The starting design was a 122-residue nanobody (VHH) that found no reliable placement on its target, an antitoxin from Bacteroidota. All structures and binding effects here were computed, and none of the binders was made or assayed.

Target sequence: MNWQEYIDSNPEIMYGKPVLKGTRIPVDLIIEKLSLGETIEELLAAYPTISRDKILACLAYATAITVSD

Starting design: QVQLQESGGGLVQAGGSLRLSCAASGNLFGVVAMGWYRQAPGKERELVAGITSTGLTLYADSVKGRFTISRDNAKNTVYLQMNSLKPEDTAVYYCAVLRFLRGRPPTLRHYWGQGTQVTVSS

Folding the sequences together gives this model.
Amino acid sequence: MNWQEYIDSNPEIMYGKPVLKGTRIPVDLIIEKLSLGETIEELLAAYPTISRDKILACLAYATAITVSD
Amino acid sequence: QVQLQESGGGLVQAGGSLRLSCAASGNLFGVVAMGWYRQAPGKERELVAGITSTGLTLYADSVKGRFTISRDNAKNTVYLQMNSLKPEDTAVYYCAVLRFLRGRPPTLRHYWGQGTQVTVSS
């Protein structure tokens, strides 16, 4: 999965905070909800402007950003 | 904290197979993914395979079709089945757990195992 196709980190949008492209939905919000046990189906119902691929991209992004630790 | 115990590495001939295991223990609240990274000498650590808390799997392009990640939720253990191994797969393989920590600010934190050497000879 190429998460860069789905995620935007423009400094002028949400102060550079990563968001799903075409939305103002923060990547870390999606990750937080998944960490609390929300299912993909629940997220798709709550956020009709996102897709399964966008949710997967949030997780791919999180697994890729290990360097700052 | 989180403790990770890797096993299964070793020396294998090209075309061979190995199975890596990683058992996680400690505070596993907020875990969103587990996975395997590798680091060859002189190279940066790279994601090999990951499995999310929802069961979705992710693979580096270089290993697709050859490696399979799986998870035993009852044991908090992930496995990496490595088939059709090549000399370029030679690296130290690290297990990792990714936790989302609630706080101000919220934090994604990686926990690392000590690594296990995989060596593929021609």
């Amino acid at each position: 999965m190429n998460w860069q196709e789905y995620i935007d980190s423009n400094p002028e949008i949400m102060y550079g905070k990563p968001v799903l492209k075409g939305t103002r939905i923060p990547v870390d919000l999606i990750i937080e909800k998944l960490s609390l046990g929300e299912t993909i189906e629940e997220l798709l119902a709550a956020y009709p402007t996102i897709s399964r691929d966008k949710i997967l991209a949030c997780l791919a992004y999180a697994t890729a950003i290990t360097v700052s630790d | 904290q989180v403790q990770l115990q890797e096993s299964g590495g070793g020396l294998v001939q090209a075309g061979g197979s190995l199975r890596l295991s990683c058992a996680a223990s400690g505070n596993l609240f907020g875990v969103v993914a587990m996975g395997w990274y590798r680091q060859a000498p002189g190279k940066e650590r790279e994601l090999v395979a990951g499995i999310t808390s929802t069961g979705l799997t992710l693979y580096a392009d270089s290993v697709k079709g050859r490696f399979t990640i799986s998870r035993d939720n009852a044991k908090n253990t992930v496995y990496l089945q490595m088939n059709s191994l090549k000399p370029e797969d030679t690296a130290v393989y690290y297990c990792a757990v990714l936790r989302f920590l609630r706080g101000r600010p919220p934090t994604l934190r990686h926990y690392w195992g000590q690594g296990t050497q995989v060596t593929v000879s021609s």

Numbering ran sequentially along each chain, without an antibody scheme.

The first candidate changed G to S at position 30, in the binder's CDR1, where glycine had no assignable contacts. It scored about level with the parent sequence, the best design so far, and was not kept. The pose remained uncertain.

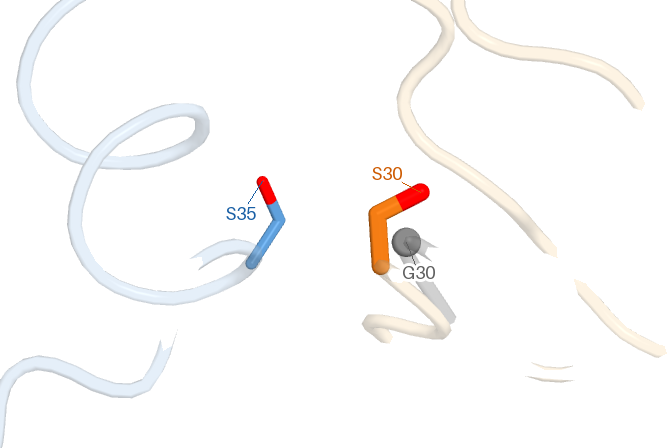
G to S at position 30 near target S35, with the old side chain gray, the new one orange and target residues blue. Only one of the repeated predictions is pictured each time, with dashes for its possible hydrogen bonds; some don't hold up in repeat predictions, and the text doesn't count them.

The next candidate combined G to R at position 30 with F to R at position 100, in CDR3. Neither old residue had known partners. The pair scored below the parent sequence, and the added positive charges brought no settled pose.

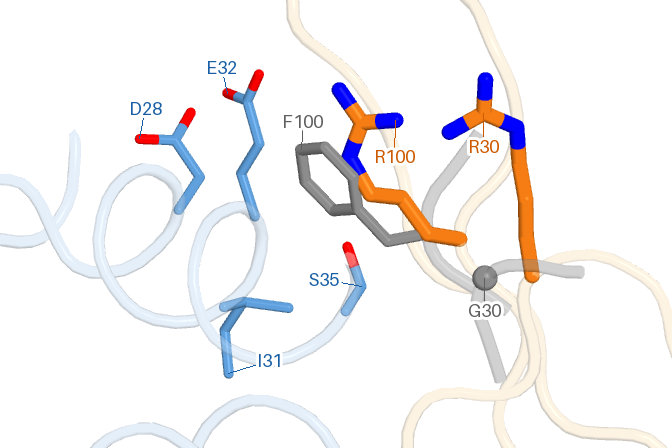
Arginines at positions 30 and 100, with target D28, I31, E32 and S35.

T to Y at position 52, in CDR2, came with R to H at position 102, in CDR3, again with no earlier contacts to compare. The result was roughly a tie, and the parent sequence stayed. Y52 lay against target L59 and T63, hydrogen bonding to T63 and the backbone of L59, while H102 hydrogen bonded to target S35 and touched L36. These plausible contacts yielded no clear gain.

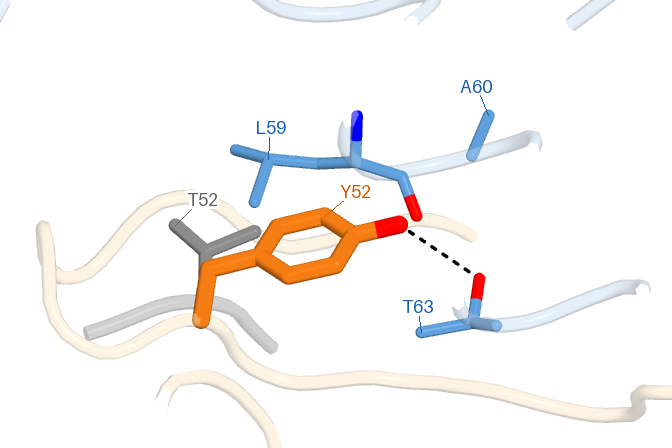
T to Y at position 52, with target L59, A60 and T63.

F to L at position 100 exchanged an aromatic ring without defined partners for a branched hydrophobic side chain. This scored below the parent sequence, with no dependable pose to explain why.

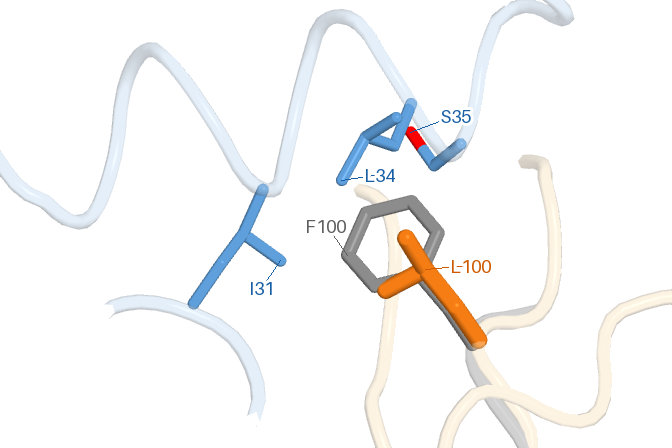
F to L at position 100, the old binder laid onto the new pose, with target I31, L34 and S35.

L to G at position 108 removed a CDR3 side chain whose contacts were also undefined. The candidate came in below the parent sequence and remained unplaced. Lost hydrophobic surface or a floppier loop may have contributed.

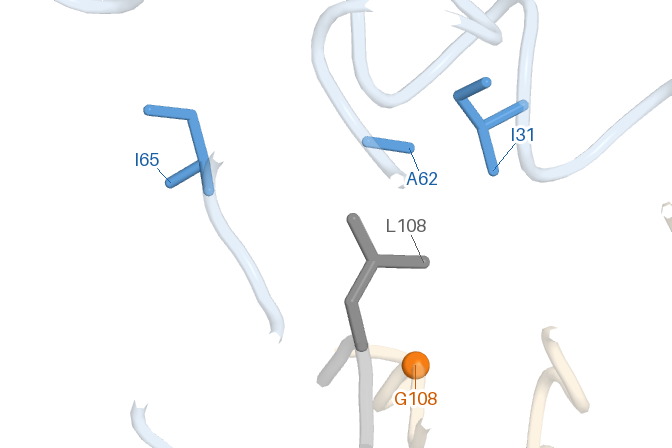
L to G at position 108, with target I31, A62 and I65.

F to K at position 100 put a flexible cation where the unplaced ring had been. It scored below the parent sequence. Positive charge here was evidently not enough to orient the binder.

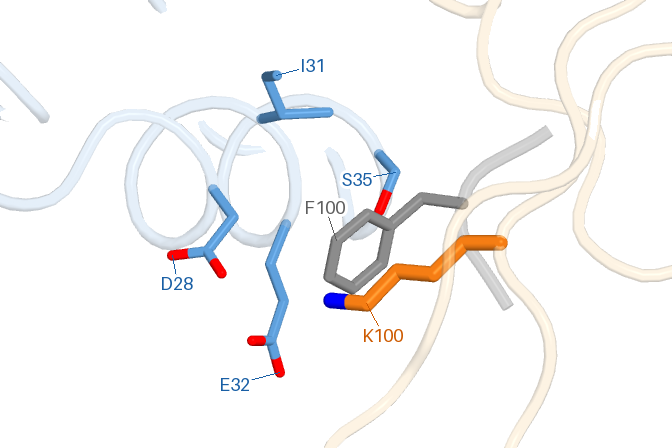
F to K at position 100, with target D28, I31, E32 and S35.

V to W at position 32, in CDR1, was paired with F to Q at position 100, both sites lacking established contacts. Together they fell below the parent sequence. The pose was unresolved, and the effects of added bulk and added polarity could not be separated.

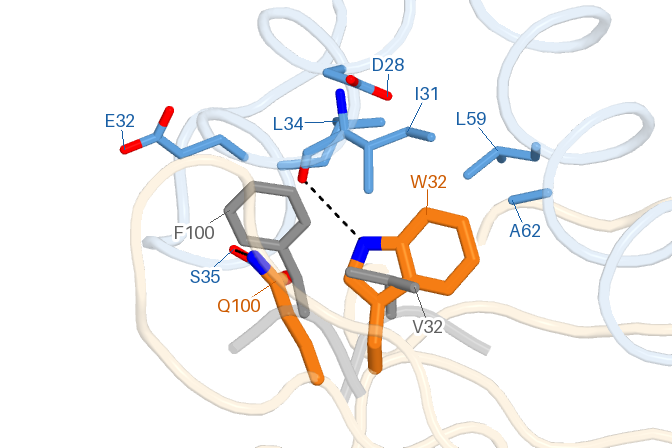
V to W at position 32 and F to Q at position 100, with target residues including I31, S35 and L59.

G to N at position 30 was paired with F to Y at position 100, again replacing residues without defined partners. This candidate scored far above the parent sequence and replaced it. In a now definite pose, Y100 rested against D28, E32 and S35 on a target helix and hydrogen bonded to D28, whereas N30 only grazed target S35 and L36. Tyrosine's hydroxyl suits a carboxylate partner and may have anchored the loop, although this pair alone could not assign credit.

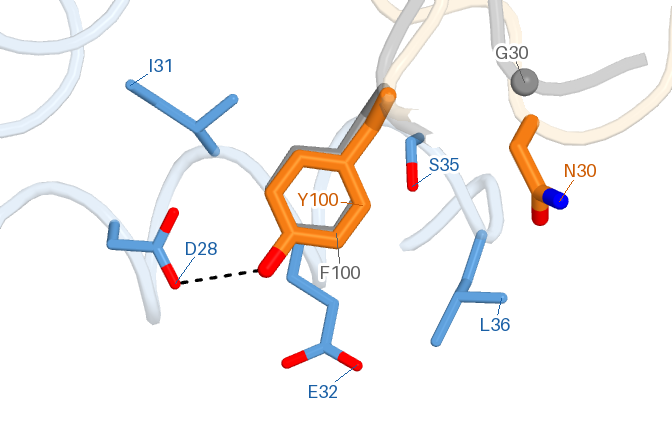
G to N at position 30 and F to Y at position 100, with target D28, I31, E32, S35 and L36.

H to Q at position 110 replaced a CDR3 histidine that touched target T66 and V67 and hydrogen bonded to the side chain and backbone of T66. The candidate landed far below the parent sequence. Its pose became uncertain, suggesting that this version of the binder depended on the histidine.

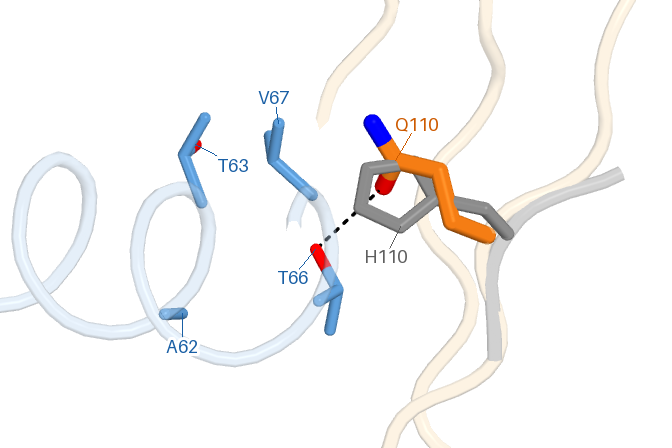
H to Q at position 110, with target A62, T63, T66 and V67.

Y to F at position 100 removed the hydroxyl from the ring that met target D28, E32 and S35. The reversion scored far below the parent sequence and lost its reliable placement. N30 was therefore insufficient alone, and the hydroxyl mattered, probably through its bond to target D28.

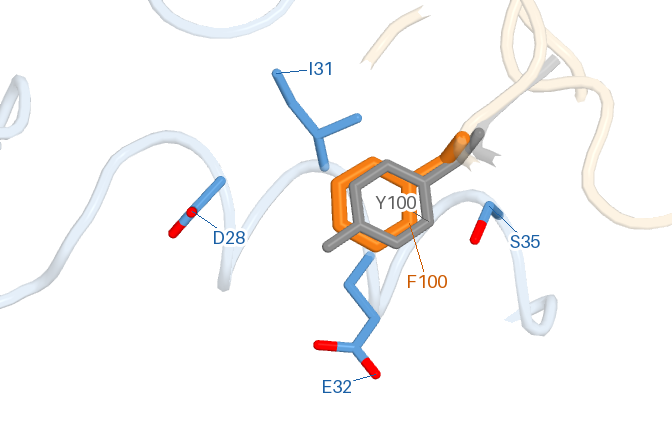
Y to F at position 100, with target D28, I31, E32 and S35.

A to L at position 33 enlarged a CDR1 residue that scarcely reached target L59. Scoring above the parent sequence, it was carried forward with N30 and Y100. L33 settled against target L59, and this hydrophobic contact apparently outweighed two losses at target T63: a hydrogen bond from binder Y37 to its backbone, and contact with binder L98.

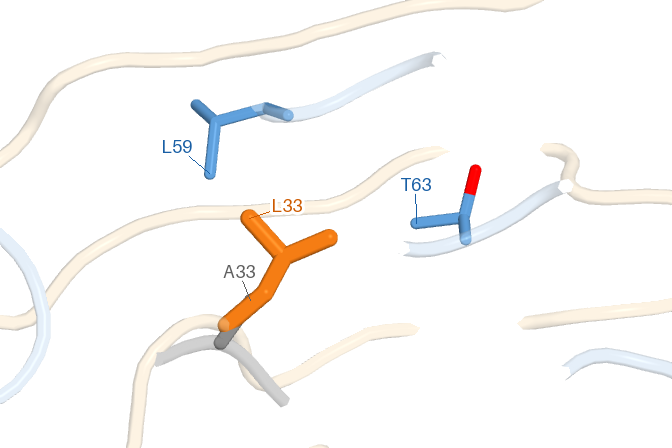
A to L at position 33, with target L59 and T63.

L to R at position 33 put a charge in place of the leucine touching target L59. This scored far below the parent sequence, and no trustworthy pose remained. The nonpolar patch probably could not compensate for burying a charged group.

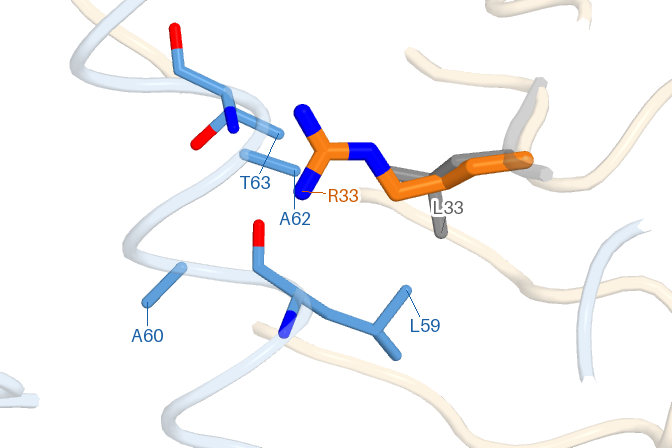
L to R at position 33, laid onto the earlier pose, with target L59, A60, A62 and T63.

L to W at position 56 enlarged a CDR2 side chain that lay against the target's L56 and L59. The result was far below the parent sequence. Tryptophan met target I40, R52 and L56 but left L59. Binder L33 also lost target L59, binder L58 lost target A60, and binder D61 lost its hydrogen bond to the backbone of target M1. The bulky ring likely displaced its neighbours from the helix.

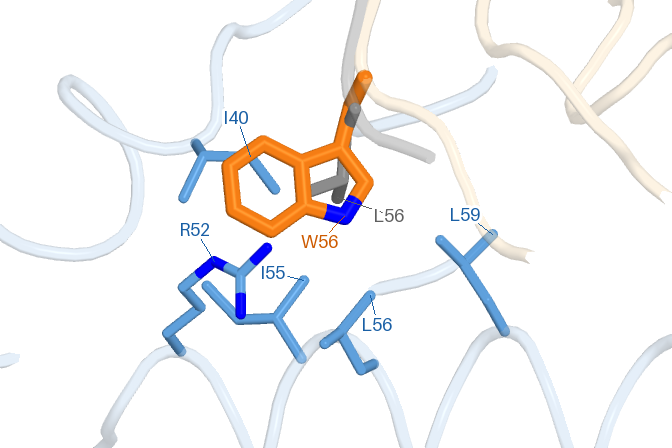
L to W at position 56, with target I40, R52, I55, L56 and L59.

V to I at position 31 lengthened a CDR1 residue that brushed target L34 and S35. It scored about even with the parent sequence, which was retained. Isoleucine made the same faint contacts, consistent with a site on the rim.

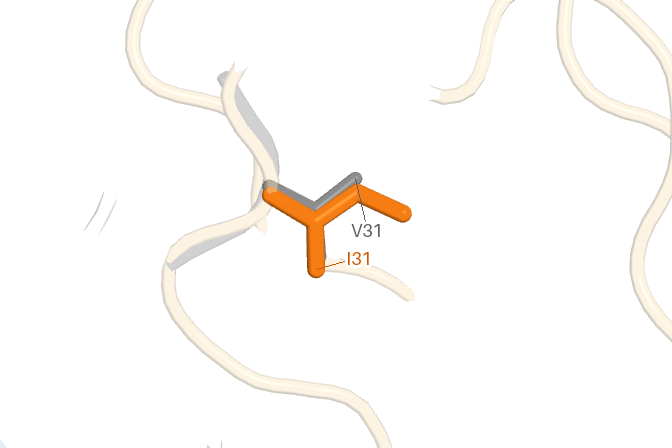
V to I at position 31, with no target residue close enough to draw.

R to E at position 104 accompanied H to D at position 110, both in CDR3. R104 had no lasting contact, while H110 touched and hydrogen bonded to target T66. The pair scored below the parent sequence. E104 stayed free, and D110 touched target T66 without the bonds. Binder Y100 left target D28 and gained I31, and binder L108 lost target T66. The missing hydrogen bonds offered a likely cause, but neither substitution was isolated.

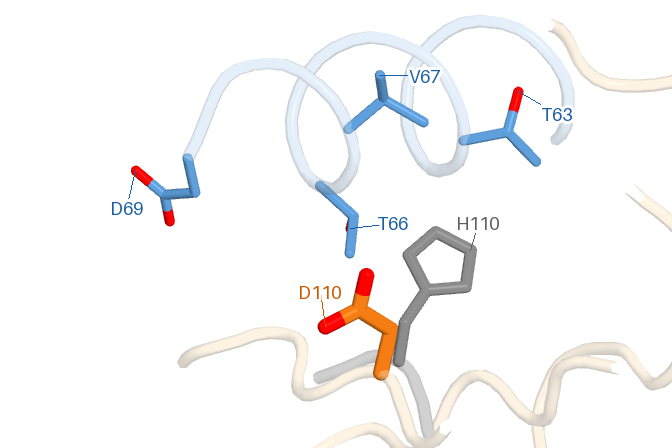
H to D at position 110, with target T63, T66, V67 and D69.

L to G at position 33 came with S to D at position 53, in CDR2. The leucine had rested on target L59, and the serine had skimmed target G37. This candidate dropped far below the parent sequence and could not be placed reliably. Losing hydrophobic contact fitted the other results at position 33, though the aspartate may also have hurt.

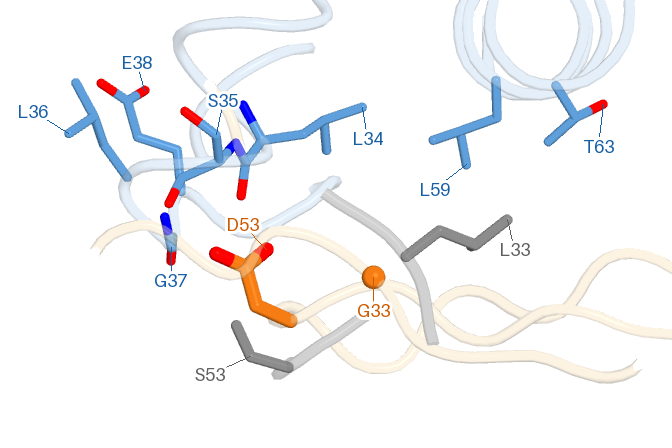
L to G at position 33 and S to D at position 53, laid onto the earlier pose, with target residues including G37, E38 and L59.

H to Q at position 110 was tried with L33 present, again replacing the histidine bonded to target T66. It scored above the parent sequence and took its place. Q110 only lightly touched target T66 and D69, and binder L108 lost T66, but the binder's framework W112 gained a hydrogen bond to the backbone of target D69. Only position 33 distinguished this from the earlier Q110 candidate, so L33 may have held the pose while this edge rearranged.

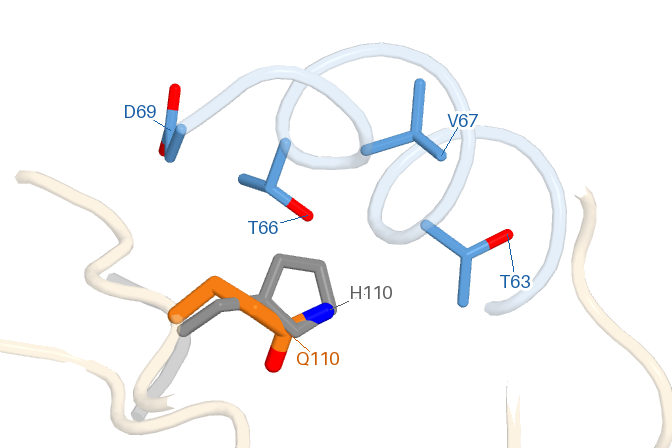
H to Q at position 110, with target T63, T66, V67 and D69.

Y to P at position 100 replaced the residue bonded to target D28 and lying along E32 and S35. It scored far below the parent sequence. The binder adopted a different pose, with P100 touching only target S35, probably because proline lacked the hydroxyl-bearing ring and constrained the loop.

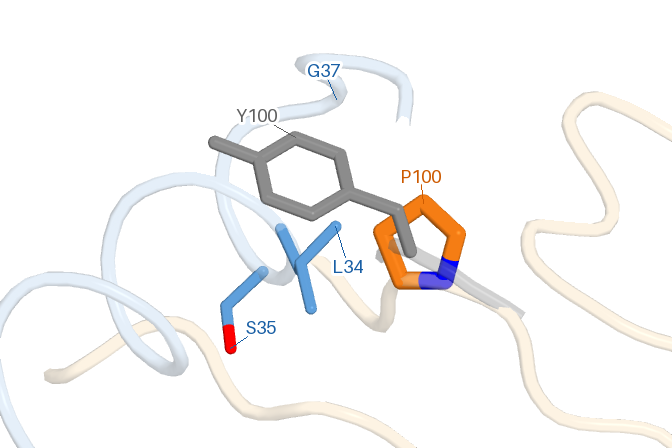
Y to P at position 100, the old binder laid onto the new pose, with target L34, S35 and G37.

V to L at position 31 altered the valine in glancing contact with target L34 and S35. The candidate roughly matched the parent sequence and was not adopted. Like isoleucine, leucine gained no firmer contact.

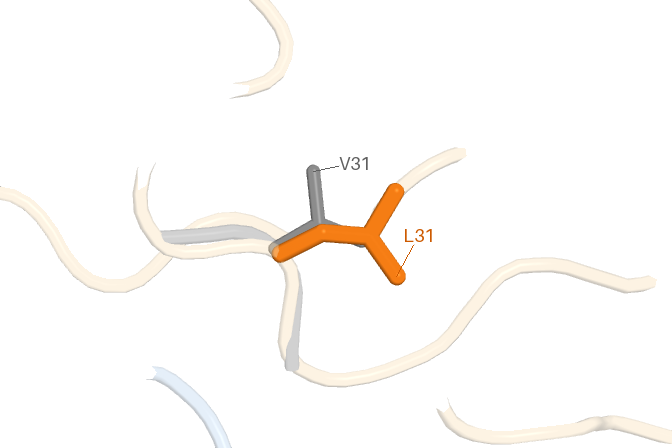
V to L at position 31, with no target residue close enough to draw.

The best design carried N30, L33, Y100 and Q110. It scored far above the start and had a confidently predicted interface.

Final design: QVQLQESGGGLVQAGGSLRLSCAASGNLFNVVLMGWYRQAPGKERELVAGITSTGLTLYADSVKGRFTISRDNAKNTVYLQMNSLKPEDTAVYYCAVLRYLRGRPPTLRQYWGQGTQVTVSS

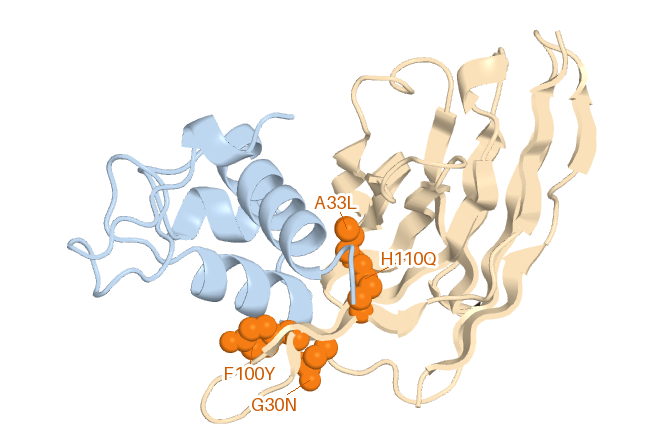
The final complex, with the target pale blue, the binder pale orange and side chains differing from the start as orange spheres.

The predictions favored tyrosine at binder position 100, hydrogen bonded to target D28, near a salt bridge from binder R102 to target E32. They also favored moderately sized, uncharged side chains around target L59, supplied by binder L33, T52, L56 and L58. Binder V32, L98 and L108 extended the hydrophobic surface over target I31 and A62, while framework Y37, R45, L47 and W112 covered the stretch from target T63 to D69, though most of these were never varied alone. Glutamine at binder position 110 was preferred only alongside L33, and modest enlargement at 31 added nothing. The changes to avoid, by prediction, were replacing Y100, putting arginine at 33 or tryptophan at 56, stripping away the leucine at 108, and the paired substitutions that introduced acidic residues.